# Designing a minibinder for a methyltransferase

The target is methylated-DNA--protein-cysteine methyltransferase from Ectothiorhodospiraceae.

Target sequence: MTSPWRCTLETPIGRLVLSGDDRALNGVAWVEGADGHSESCRHPLAERACTRLSAWFADPRTPLDLPLAPSGTPYQQRVWSLLRTIPAGQSQTYGELAERLGSAPRAVGGACAANPLLLLIPCHRVVARQGLGGFSAGVGREGSLALKRWLLDHESSLRS

Starting binder sequence: MPPPPRFLLDFVLDFARAVAAGEPATDDESDQARALFRRYGQFLTEDERRLVARQLDVYERERRARRARQ

Structure prediction before any mutation:
């Protein structure tokens, strides 16, 4: 039996909605302009996730080694696993990832758009050859490119 | 309507300032800045709104010129 949970976390970028079960997180979504309702959760994994993410906003070198169970196709899982190897403060292009996967840049972009775990699967670290490219943060599509820039800037601000 | 997180307003202002300085910007950035300006422009000062509106127009003129050149 699993014990599904959901909670909110207030962050410098606004509100995140986290979800999971006894074994893993399955969702992290950004909610632009939420009504201000918070939802606490006493589940041990939820508390660990909130603590680790809060630490990451303070220091982007903080490891985000939480257990994840994203739902997706085998191809999407391959892309997401590869994304997790990109360190904070670094980026790769869609073309570079496509080459590493034996795939096409448009297909990589589709997998990034389907990412259910904002930040924990770091699709914000995938950029276009010129500029940021696209970005889907799930909920709150207005502002998603601004969010991508903020995340990249945050991760690069601690590079010395 | 509640004010947005500050970084959204900063994105709009940064876009406008980049265009004013002749720095590179993309169509996607312009589209995002326009959407945010339409939704949250009331939280900018009057001077800031005038700057943003002006630079969105400047960018759109350049976009049209690029399309005409193919």

All structures and binding effects described here are computed predictions, not experimental measurements.

## The second helix and its surroundings

Is R39H predicted to give the target a stronger partner than the template, the best design so far? No, a weaker one. R39, in the binder's second helix, forms a salt bridge with target E142. Histidine, shorter and mostly uncharged, only grazes that glutamate, which probably explains the decline. Binder Q32 and L36 also lose contacts with target G143.

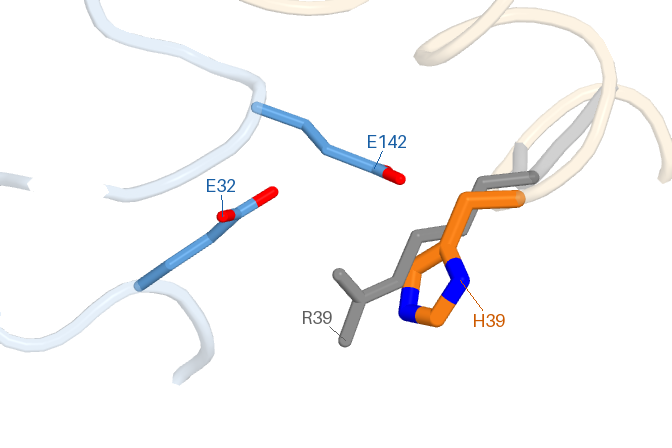
R39H near target E32 and E142, with the old side chain gray, the new one orange and target residues blue. These views use one predicted model apiece and draw its polar contacts as dashes; the text follows the consensus of the predictions, so the two can differ.

Is the V19Y mutant a stronger binder in the model? No, it is weaker. Neither residue at this first-helix position steadily touches the target, yet binder L8 and Y40 lose contacts with target E32. The bulky ring may disturb the binder's fold, but the contacts reveal no direct cause.

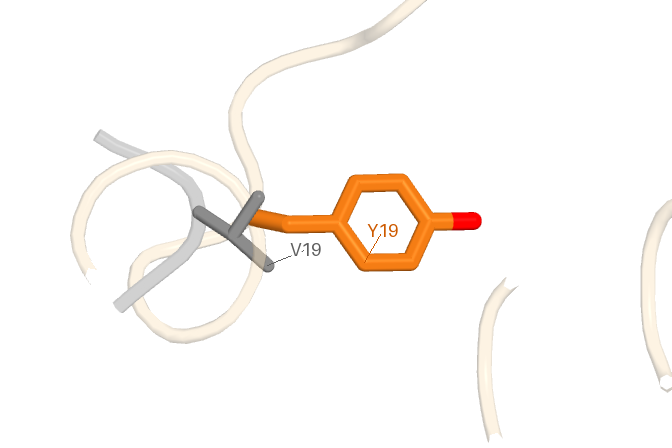
V19Y, with no target residue close enough to be drawn.

Does Q32N/Y40H hurt predicted binding? Yes, it does. Binder Q32 hydrogen-bonds to the backbone of target G143, S144 and L145; the shorter asparagine keeps the S144 and L145 bonds but loses G143. Binder H40 retains tyrosine's hydrogen bond to target E32 without its packing. Either substitution could be responsible.

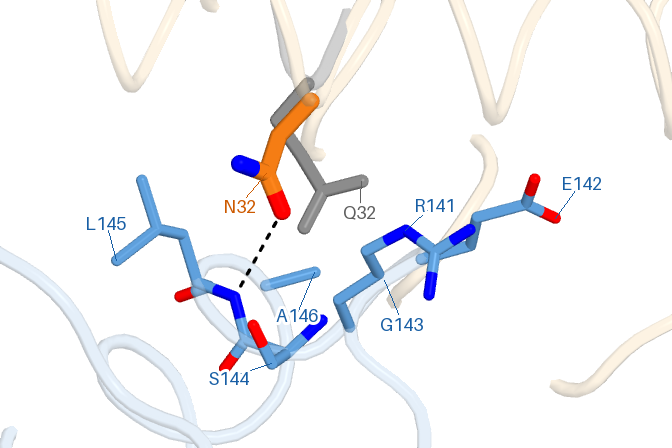
Q32N beside target residues R141 through A146.

## Hydrophobic and charged contacts along the target helix

Should F11M give the target a stronger partner? No, a far weaker one is predicted. F11, in the binder's first helix, rests against target L145, A146 and R149, whereas the mutant has no reliable bound arrangement. Flexible methionine probably cannot replace the ring's broad, rigid surface.

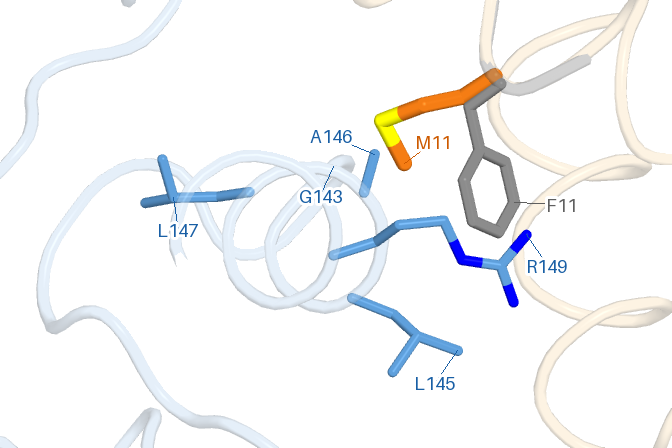
F11M laid onto the template's pose, near target L145, A146 and R149.

Is the E29D mutant expected to bind more strongly? No, about as well. In the binder's second helix, aspartate preserves glutamate's salt bridge with target R149, suggesting that charge matters more than length here. Binder P2 gains contact with target A34, while binder L8 and L36 lose packing. The template keeps E29.

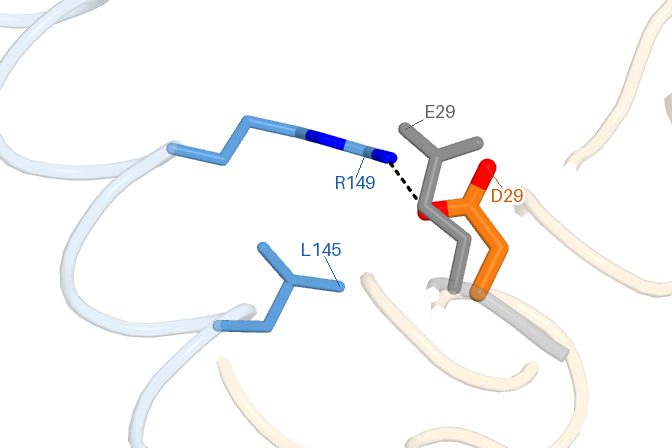
E29D beside target L145 and R149.

Does E29K hurt binding in the model? Yes. The salt bridge with target R149 disappears, and lysine merely brushes target L145. Binder Y40 also loses its hydrogen bond to target E32. A positive charge probably suits the arginine's neighborhood poorly, consistent with the tolerance for aspartate.

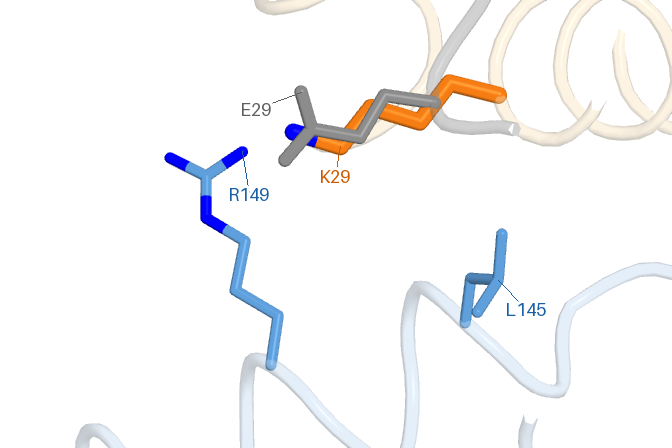
E29K beside target L145 and R149.

Is F7L predicted to make a stronger partner for the target? No, a much weaker one. Binder F7, in the first helix, nestles among target I13, W30, A146, L147 and W150. With leucine, the binder cannot be placed confidently. Hydrophobicity alone seems insufficient: this tryptophan-lined patch likely needs the ring's size and shape.

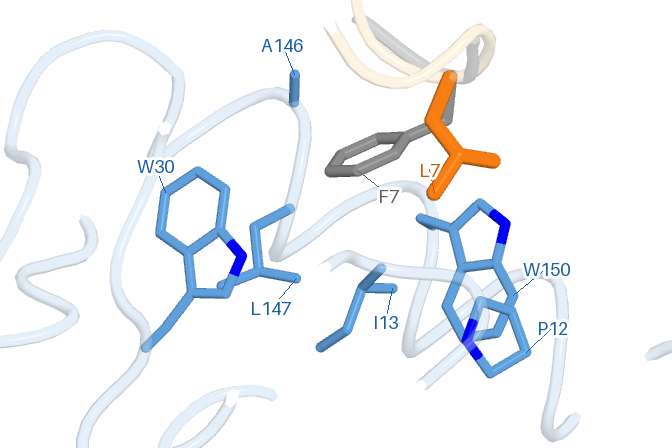
F7L laid onto the template's pose, near target I13, W30, A146, L147 and W150.

## Facing the target's loops

Is the Y40K mutant a stronger binder by prediction? No, it is far weaker. Y40, in the binder's second helix, both lies against target E32 and hydrogen-bonds to it. Lysine hardly reaches that glutamate despite its complementary charge, and the binder shifts position. The ring's packing may be what lysine fails to replace.

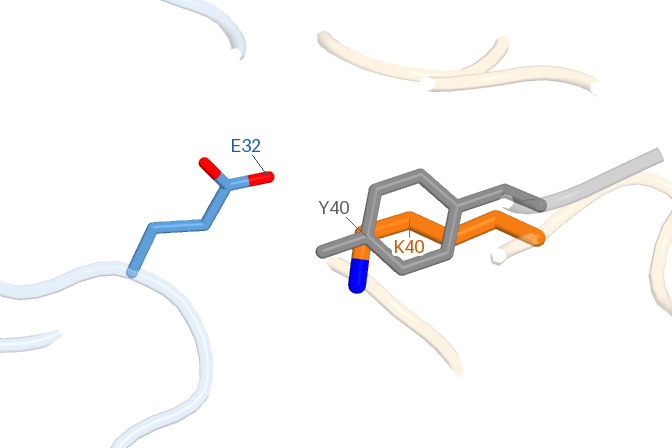
Y40K beside target E32.

Does L36V hurt modelled binding? Yes, severely. Binder L36 covers target G143, and with valine no convincing complex emerges. Glycine has no side chain, so the binder probably needs leucine's reach to close the gap. Valine is also less favorable in a helix.

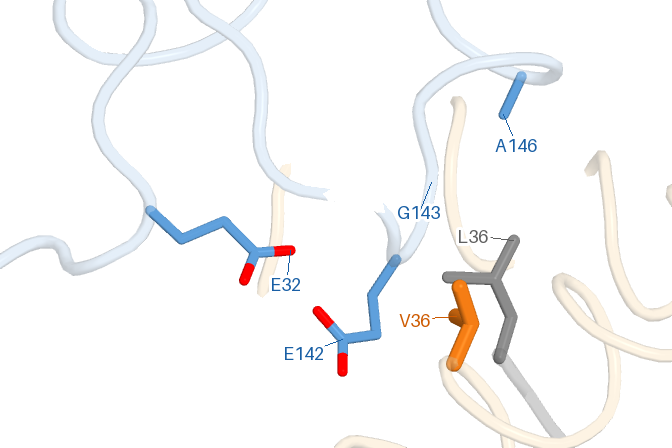
L36V near target E32, E142, G143 and A146.

Would E29Q/R39M give the target a stronger partner? No, the prediction is a far weaker one. The substitutions remove the charges that pair binder E29 with target R149 and binder R39 with target E142, and the docking becomes uncertain. Losing the salt bridges is a plausible cause, though the two effects cannot be separated.

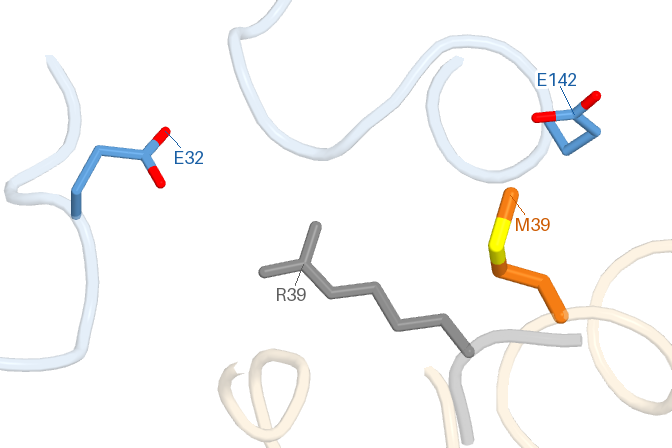
R39M near target E32 and E142.

Is the M1Q mutant predicted to be a stronger binder? Yes, stronger, and it becomes the template. Neither residue at the binder's tip makes steady target contact. Elsewhere, binder Q32 trades its G143 contacts for an extra hydrogen bond to target S144, and binder L36 gains target E142. Binder Y40 loses its hydrogen bond to target E32. These distant changes do not clearly explain the gain.

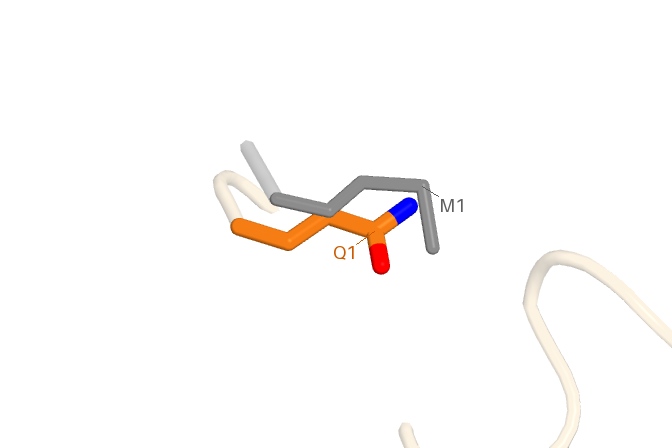
M1Q, with no target residue close enough to be drawn.

Is Q32R expected to hurt binding? Yes, badly. In the new template, binder Q32 touches target E142 and L145 and hydrogen-bonds to S144 and the backbone of S144 and L145. Arginine leaves no dependable binding position. The start of a helix exposes backbone NH groups, and a long, positive hydrogen-bond donor probably suits them poorly.

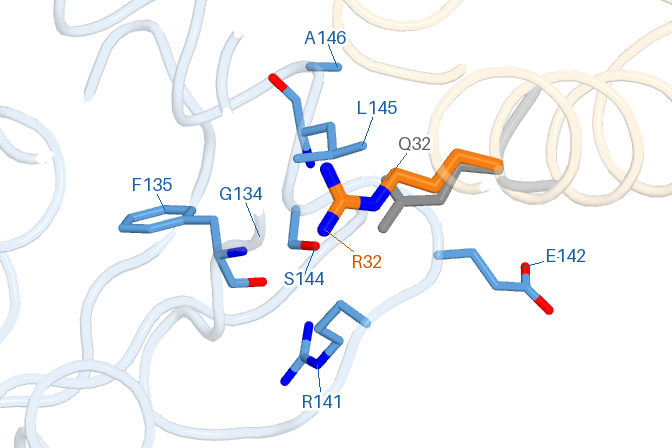
Q32R laid onto the template's pose, near target R141, E142, S144, L145 and A146.

Does the model make Q32I a stronger partner for the target? No, a far weaker one. Isoleucine still touches target L145, but its side chain cannot hydrogen-bond, which likely accounts for the drop. Binder F11 loses target L145 and binder L36 loses target G143. New contacts from binder P5 and Y40 do not compensate.

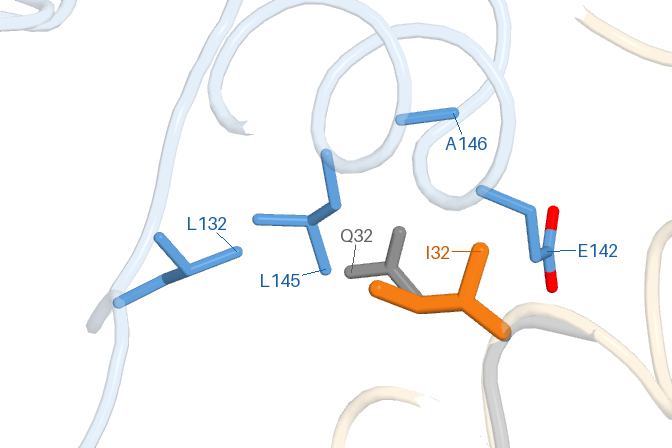
Q32I near target L132, E142, L145 and A146, with the old binder laid onto the new pose.

Is the A35M mutant computed to bind more strongly? No, more weakly. A35, in the binder's second helix, touches target E142, and methionine extends the contact to R141. Other contacts appear too, but binder R39 loses the salt bridge it makes with target E32 in this template. Extra bulk may unsettle this charged edge.

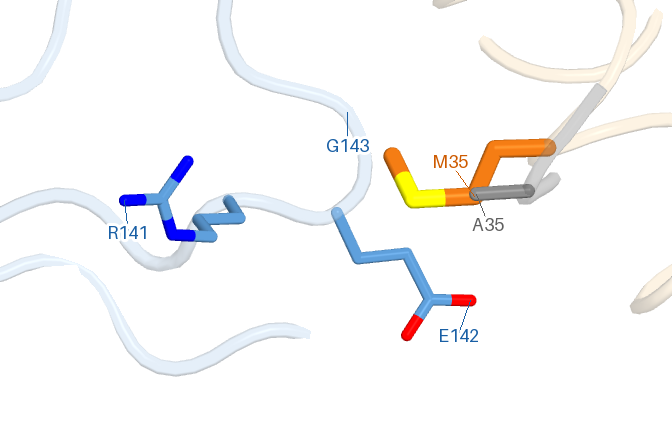
A35M beside target R141, E142 and G143.

## Around the start of the target helix

Does F11W hurt predicted binding? No, it helps, and the mutant becomes the template. Tryptophan keeps phenylalanine's contacts with target L145, A146 and R149 and also reaches target L132. Together with the methionine result, this suggests that binder position 11 benefits from a broad aromatic surface.

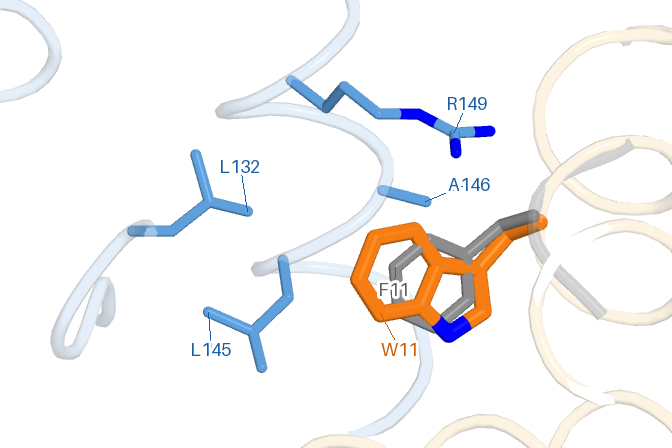
F11W among target L132, L145, A146 and R149.

Is Q32E/L51F predicted to give the target a stronger partner? Yes, and both substitutions enter the template. Binder Q32 hydrogen-bonds to the backbone of target R141, S144 and L145; glutamate instead bonds to that of S144, L145 and A146, and lies against G143 and L145. Binder Y40 regains its hydrogen bond to target E32.

A negative hydrogen-bond acceptor plausibly caps the target helix well, which fits the arginine and isoleucine results. Position 51, in the binder's third helix, makes no steady target contact before or after, but it could act through the fold, so neither substitution can take sole credit.

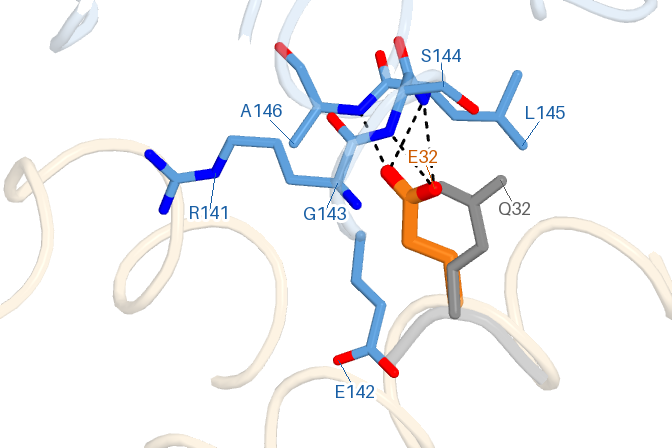
Q32E beside target residues R141 through A146.

Is the L8W mutant a stronger binder in the model? No, it is much weaker. In this template, L8 of the binder's first helix rests against target W30. With tryptophan, no trustworthy complex is found, perhaps because the larger ring crowds an already snug site.

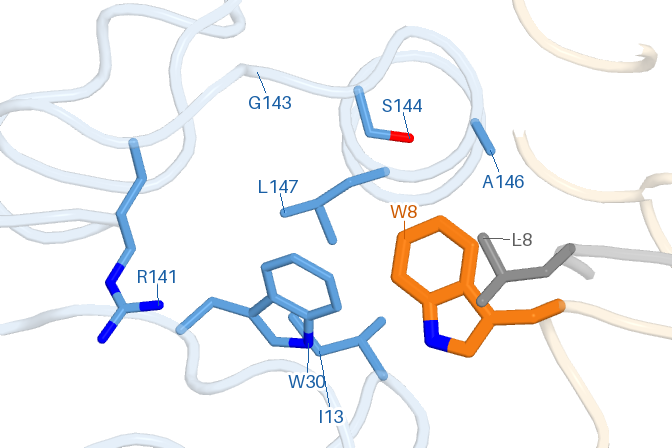
L8W near target I13, W30, G143, A146 and L147.

## What the target wants

The best design carries M1Q/F11W/Q32E/L51F. It is predicted to bind far better than the starting binder, with a confidently modelled interface.

Final binder sequence: QPPPPRFLLDWVLDFARAVAAGEPATDDESDEARALFRRYGQFLTEDERRFVARQLDVYERERRARRARQ

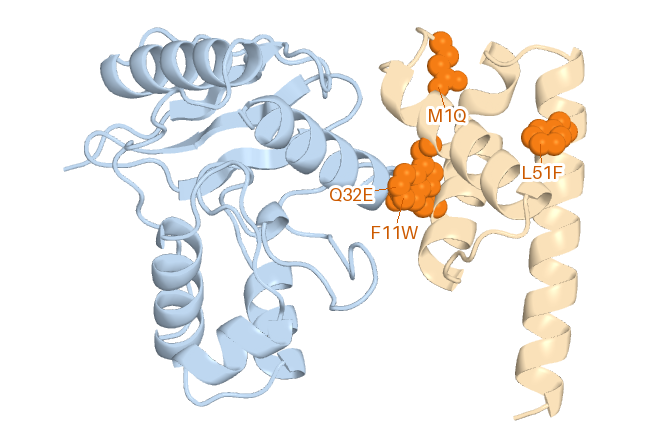
The final complex, with the target pale blue, the binder pale orange and side chains that differ from the start as orange spheres.

The predictions favor aromatic anchors on the binder's first helix: F7 in the patch around target W30 and W150, and W11 spanning target L132, L145, A146 and R149. Beside them, binder P5 touches target I13, and position 8 prefers leucine to tryptophan.

On the second helix, they favor a hydrogen-bond acceptor at position 32 for the backbone of target S144 to A146; the best design uses glutamate. They also favor binder L36 over target G143, a small residue at 35, and R39 and Y40 facing target E32, with Y40 also bonding to target R141. Acidic binder residues suit target R149: glutamate or aspartate serves at 29, although D14 supplies the salt bridge in the final model.

The predictions argue against replacing the rings at binder positions 7, 11 or 40 with nonaromatic side chains, shortening L36 or R39, adding bulk at 8, 19 or 35, placing positive charge at 29 or 32, and putting a nonpolar side chain at 32.